# Binding a DUF1878 protein, one mutant at a time

The target is a DUF1878 domain-containing protein from Bacillaceae.

Target sequence: MMDELLKRIERLEYYQQLLLEIVNTNDYPFTKLIIQKKLGPEEVLEFQHLCEYMNNKLQEQKAEGLLYFYPLLKEFSDKLNRKLEVKETVESCLQQYLYVELMTEFKKCLLG

Starting binder: SPNLTGKEMAEVIKDAMDLVEALATGDEELFDKVKEKIKKKSKAQKKEIRELALNMLEDKLKEGEVSKKKYKGIKNAIEKLLGDQ

Predicted complex (target, then binder):
Amino acid sequence: MMDELLKRIERLEYYQQLLLEIVNTNDYPFTKLIIQKKLGPEEVLEFQHLCEYMNNKLQEQKAEGLLYFYPLLKEFSDKLNRKLEVKETVESCLQQYLYVELMTEFKKCLLG
Amino acid sequence: SPNLTGKEMAEVIKDAMDLVEALATGDEELFDKVKEKIKKKSKAQKKEIRELALNMLEDKLKEGEVSKKKYKGIKNAIEKLLGDQ
Repeated sequence: MMDELLKRIERLEYYQQLLLEIVNTNDYPFTKLIIQKKLGPEEVLEFQHLCEYMNNKLQEQKAEGLLYFYPLLKEFSDKLNRKLEVKETVESCLQQYLYVELMTEFKKCLLG
Repeated sequence: SPNLTGKEMAEVIKDAMDLVEALATGDEELFDKVKEKIKKKSKAQKKEIRELALNMLEDKLKEGEVSKKKYKGIKNAIEKLLGDQ
């Protein structure tokens, strides 16, 4: 049973790789990143909660008149899932139109 | 610029923030501390610290937090410490 289960997992992982090779991922770069970095559904939910939390902080700081968001980027970076890299995550979210205001501010910090 | 993990990026952002603060306020103790942290960073991390520090400095100039004279002095100090990384 355990050996059979492992064989099924290996086959599914092989099929996943084949599917990634034939799917055009230019429209879904963040979804592709999830698959390539092997984030599970719980890890994706945690990322979504992180982005929602950071976006709320961004809105509060903007309402207070703050224009300097490097401390916010530092907090996002510190809390980001260890499987993900910061610049790649920010860019892939923007290309897929996820958390656009938040990621636009982070991109400004990262790239000027 | 290289892709850094979240932990790596958080560390280099802090070092860049501390560097700009130390140079802007003339805090020699903070400057010495951040120089030691930067010494231990990889070439990729040092490059990122430089880019972030320069971006931070530009933002401070645009918002009027530093004068043009002070901006030039701080920029030169950053480039001397981290140039050609």

All structures and binding changes here are computational predictions, not measurements.

## 1. A10S

Problem: Binder A10, in helix 1, packs against target S77 and D78. Is predicted binding preserved with A10S?

Solution: Preserved and improved. Serine keeps that packing and hydrogen-bonds to target K74 and D78, so a small hydroxyl seems to suit this polar patch. This mutant becomes the parent, the design on which further swaps are made.

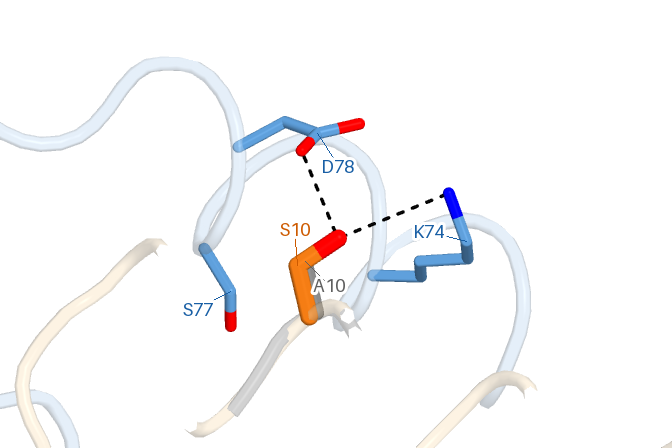
A10S beside target K74, S77 and D78, with the old side chain gray, the new one orange and the target blue. Here and below, any dashes link polar atoms that lie close in one sampled model; the discussion ignores those that don't recur across predictions.

## 2. A53S

Problem: Binder A53, in helix 3, has no steady target contact. Does A53S enhance predicted binding?

Solution: No, it sharply reduces it, leaving no reliable bound arrangement. Contacts do not explain this; serine may unsettle the helix. The parent stays.

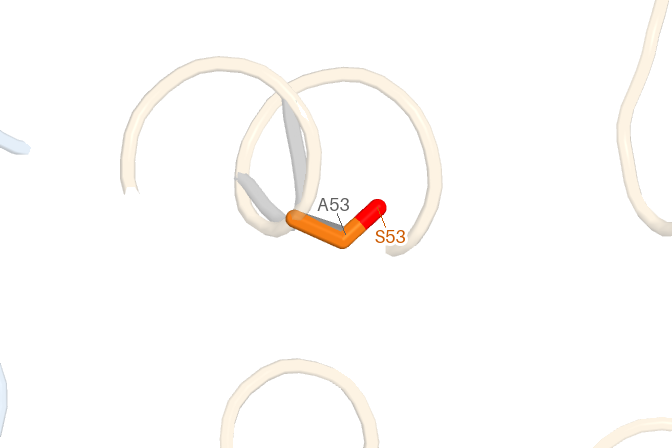
A53S overlaid on the parent's pose, with no target residue in range.

## 3. T5S

Problem: Binder loop residue T5 grazes target R82, L84, E85 and V86. Is T5S likely to gain or lose affinity?

Solution: Likely to lose a great deal. Serine grazes only L84 and E85, and binder E51, L52 and N55 lose their contacts with target K87, L110 and C109, respectively. Threonine's methyl may help position the binder, and it is retained.

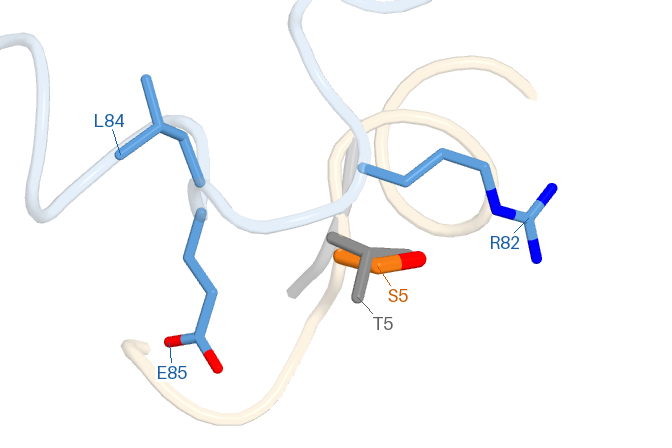
T5S near target R82, L84 and E85.

## 4. G6N/K14R

Problem: In binder helix 1, G6 lightly touches target S77, D78, L84 and V86, while K14 packs against target K74. Would G6N/K14R likely compromise the hold?

Solution: Yes, severely: the model cannot place the binder with confidence. Asparagine may crowd the space glycine leaves, but the two effects cannot be separated. Neither swap is kept.

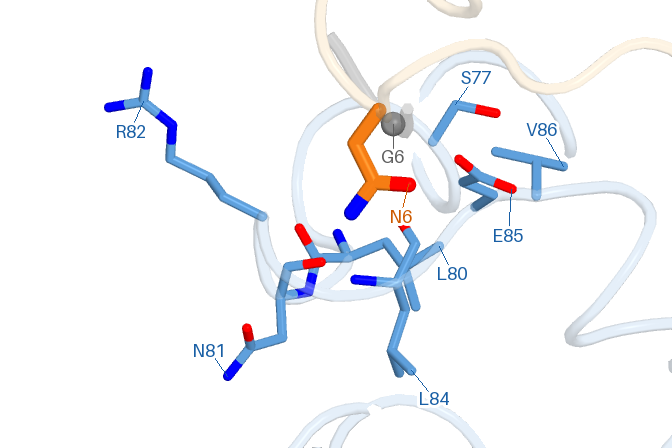
G6N overlaid on the parent's pose, among target S77, L80, N81, R82, L84, E85 and V86.

## 5. M17F

Problem: Binder M17, in helix 1, brushes target Y68 and P71. Is M17F a predicted gain, loss or neutral change?

Solution: A loss. Phenylalanine packs against target Y68, but binder E63 loses its packing on target L67. The rigid ring may gain one contact at another's expense, and methionine stays.

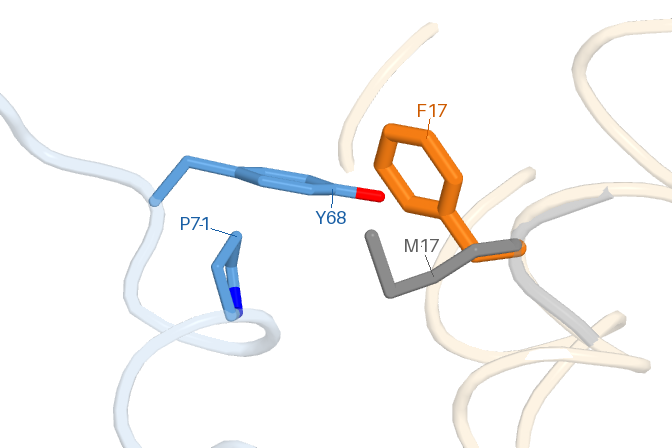
M17F beside target Y68 and P71.

## 6. S10V/D59E

Problem: Binder S10 hydrogen-bonds to target K74 and D78, and binder D59, in helix 3, to target Y70. How does S10V/D59E change predicted affinity?

Solution: It probably lowers it greatly, and no dependable complex emerges. Valine has no hydroxyl and glutamate reaches farther than aspartate, so either could be responsible. The parent stays.

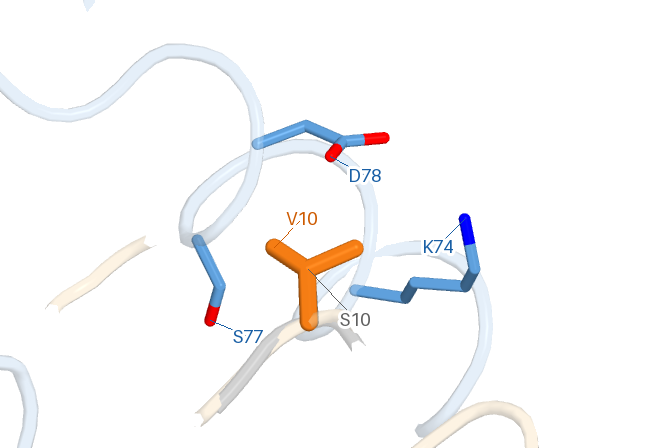
S10V overlaid on the parent's pose, beside target K74, S77 and D78.

## 7. L4K

Problem: Binder loop residue L4 makes a backbone-to-backbone hydrogen bond with target V86. Is predicted binding preserved with L4K?

Solution: No, it is much reduced, with no convincing placement. Lysine offers the same backbone atoms, so leucine's hydrophobic side chain may be what sets the loop in place. Leucine stays.

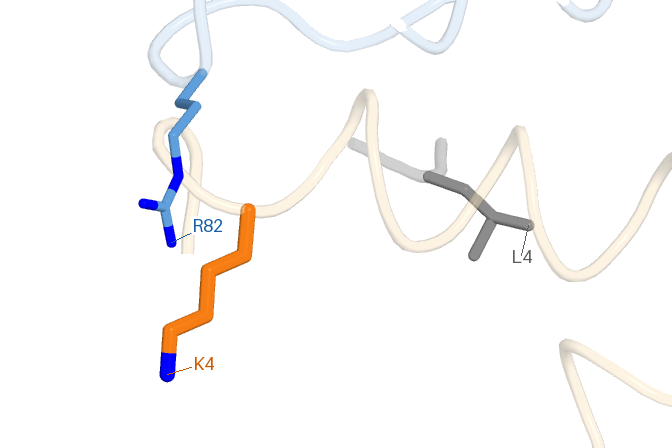
L4K overlaid on the parent's pose, near target R82.

## 8. N55K/D59E

Problem: In binder helix 3, N55 hydrogen-bonds to the target's C109 backbone and packs against its G112, while D59 bonds to target Y70. Does N55K/D59E enhance predicted binding?

Solution: No, it greatly reduces it. Lysine only skims the target, and glutamate packs against Y70 without the hydrogen bond. Binder E51, L52 and E63 also lose contacts. Both side chains may be too long, and neither is kept.

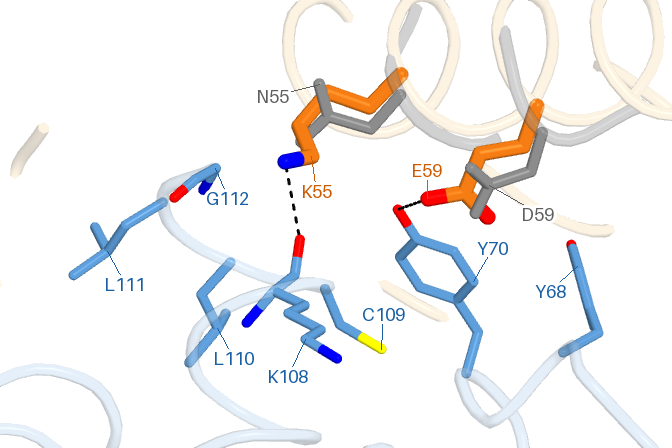
N55K/D59E near target Y68, Y70 and K108 through G112.

## 9. D59E

Problem: Binder D59 hydrogen-bonds to target Y70. Is D59E alone likely to gain or lose affinity?

Solution: Likely to lose heavily, as the binder's position becomes uncertain. The charge is unchanged, which suggests that length matters. This swap could account for both earlier losses that include it, though it does not clear its partners. Aspartate stays.

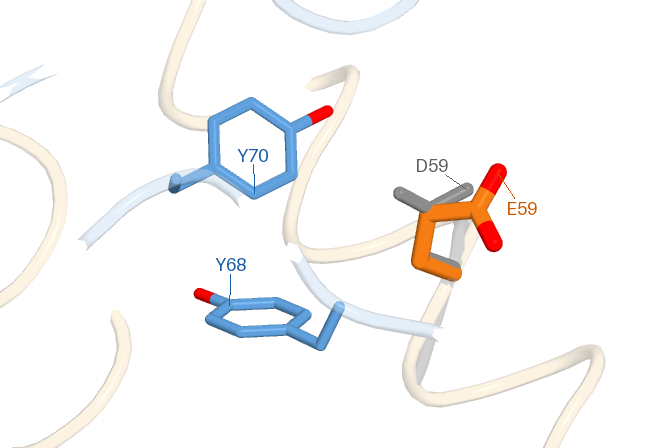
D59E overlaid on the parent's pose, beside target Y68 and Y70.

## 10. S1L/L4K

Problem: In the binder's opening loop, S1 rests on target K87 and L4 pairs its backbone with target V86. Would S1L/L4K likely compromise the hold?

Solution: Yes, badly, with no trustworthy complex predicted. L4K does this by itself, so we learn little about S1L. The parent stays.

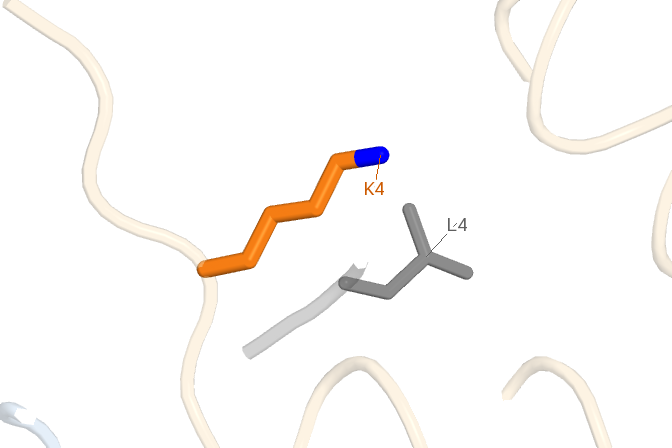
L4K in the double mutant, overlaid on the parent's pose, with no target residue in range.

## 11. K14D/K68E

Problem: Binder K14 packs against target K74, while binder K68, in helix 4, has no steady target contact. Is K14D/K68E a predicted gain, loss or neutral change?

Solution: A gain, and the new parent. Aspartate keeps the packing and adds a salt bridge to K74, while binder E68 stays out of steady contact. Binder D59 and E63 now pack against target Y68, though binder S10 stops packing on target S77. Replacing like charges with opposite ones is a plausible cause, but neither swap is tested alone.

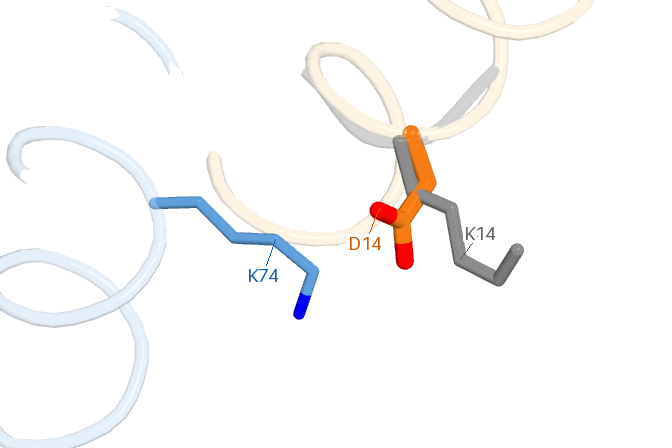
K14D beside target K74.

## 12. N55D

Problem: Binder N55 hydrogen-bonds to the target's C109 backbone. How does N55D change predicted affinity?

Solution: It probably lowers it sharply. That bond disappears, as do binder D59's bond to target Y70 and the new packing on target Y68, although binder L52 gains packing on Y70. Aspartate lacks the amide hydrogens that a backbone carbonyl can accept, which may explain the loss. Asparagine stays.

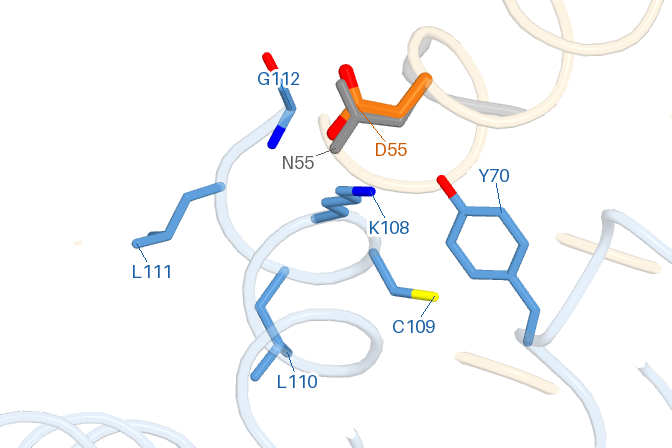
N55D near target Y70 and K108 through G112.

## 13. E48F/M56F

Problem: In binder helix 3, E48 forms a salt bridge with target K87 and M56 packs against target Y70. Is predicted binding preserved with E48F/M56F?

Solution: No, it falls steeply. Binder F56 packs against target Y68 and Y70 and makes a backbone hydrogen bond with Y70, and binder N55 and E65 gain contacts too. Binder F48, however, only brushes target L110. The lost salt bridge may outweigh the additions, but neither swap is isolated. Both are dropped.

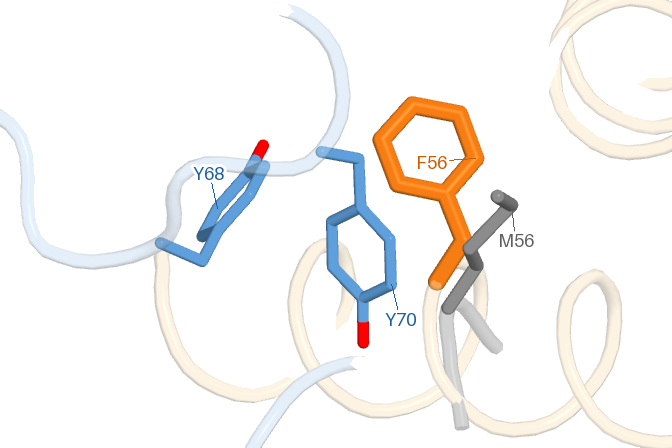
M56F beside target Y68 and Y70.

## 14. K72E

Problem: Binder K72, in helix 4, has no steady target contact. Does K72E enhance predicted binding?

Solution: No, binding is essentially unaltered. Glutamate makes no steady contact either, so the charge here seems to matter little. The parent stays.

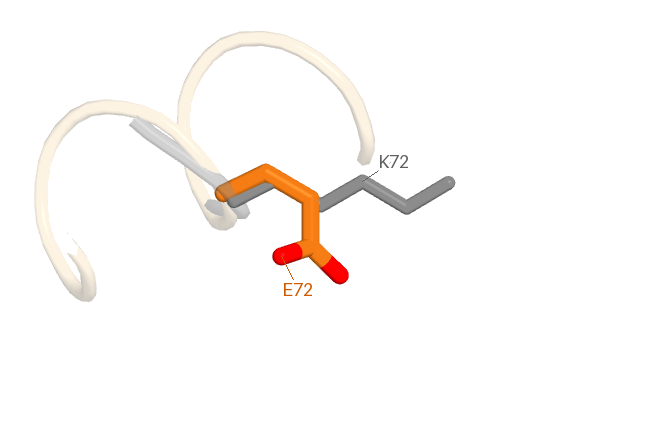
K72E, with no target residue in range.

## 15. G6F

Problem: Binder G6 lies lightly against target S77, D78, L84 and V86. Is G6F likely to gain or lose affinity?

Solution: Likely to lose a lot, with no credible docking left. Helix 1 probably passes too close to the target here to fit a ring, and crowding would also fit the earlier mutant containing G6N. Glycine stays.

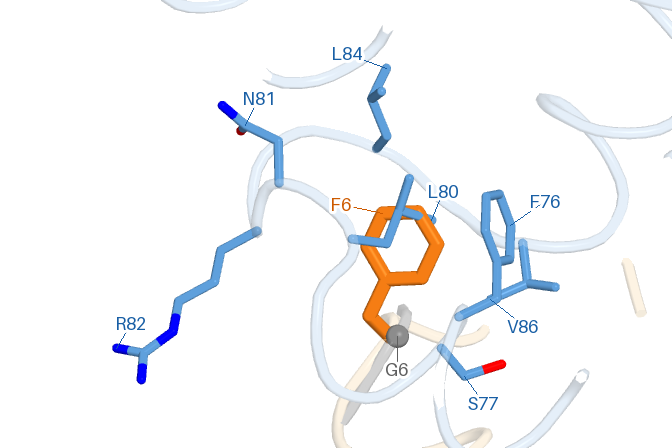
G6F overlaid on the parent's pose, among target F76, S77, L80, N81, R82, L84 and V86.

## 16. E48D

Problem: Binder E48 forms a salt bridge with target K87. Would E48D likely compromise the hold?

Solution: Unlikely; the hold probably stays about the same. Aspartate keeps the bridge, and binder L52 gains packing on target Y70. The flexible lysine can presumably reach either acid. With no clear advantage, the swap is not adopted.

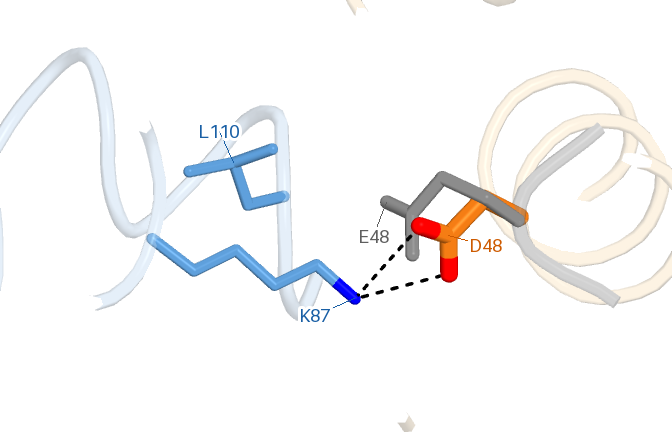
E48D near target K87 and L110.

## 17. V12A

Problem: Binder V12, in helix 1, has no steady target contact. Is V12A a predicted gain, loss or neutral change?

Solution: A gain, and the new parent. Alanine has no steady contact either, but binder I13 now packs against target Y70 and binder N55 adds a bond to the target's L110 backbone. Binder S10 loses its packing on target D78. The smaller, helix-favoring residue may let the helices settle differently.

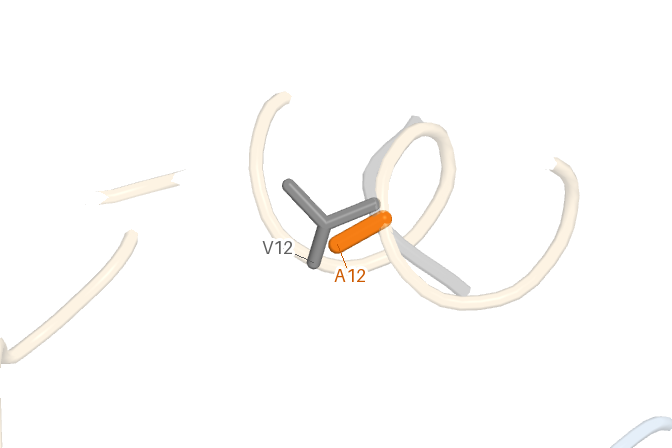
V12A, with no target residue in range.

## 18. N55Q

Problem: Binder N55 hydrogen-bonds to the backbone of target C109 and L110 and packs against target G112. How does N55Q change predicted affinity?

Solution: It probably lowers it. Glutamine loses both bonds and only grazes target Y70, K108, C109 and L111. The amide remains but apparently sits at the wrong distance. The parent stays.

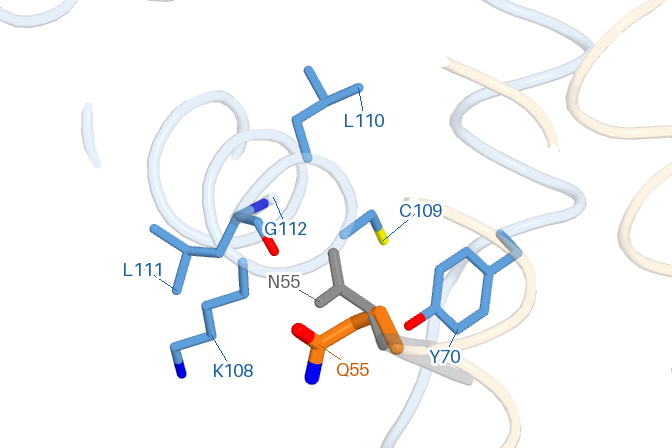
N55Q near target Y70 and K108 through G112.

## What this target wants

The best design carries A10S/V12A/K14D/K68E. Its interface is modelled with confidence, and it is predicted to bind far better than the starting binder.

Final binder: SPNLTGKEMSEAIDDAMDLVEALATGDEELFDKVKEKIKKKSKAQKKEIRELALNMLEDKLKEGEVSEKKYKGIKNAIEKLLGDQ

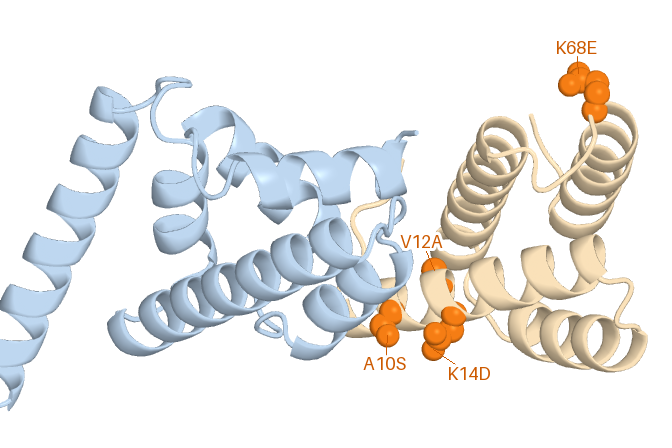
The final complex, with the target pale blue, the binder pale orange and the changed side chains as orange spheres.

Along binder helix 1, the predictions favor glycine at 6, a small hydroxyl at 10 for target K74 and D78, and probably an acid at 14 for K74. Binder M9 and I13 supply hydrophobic packing, though neither is varied. Alanine is preferred to valine at 12, and methionine to phenylalanine at 17. In the binder's opening loop, L4 and T5 are worth keeping beside target E85 and V86.

Along binder helix 3, the predictions favor asparagine at 55 for the target's C109 and L110 backbone, and aspartate at 59 for target Y70, on which binder L52 and M56 also pack. Binder E63 meets target Y68. Target K87 pairs with acids at binder positions 48 and 51, and either acid serves at 48.

The predictions argue against bulk at binder position 6, lysine at 4, serine at 5 or 53, longer side chains at 55 or 59, and an acid at 55. Against this target, even one carbon more or less can upset the modelled interface.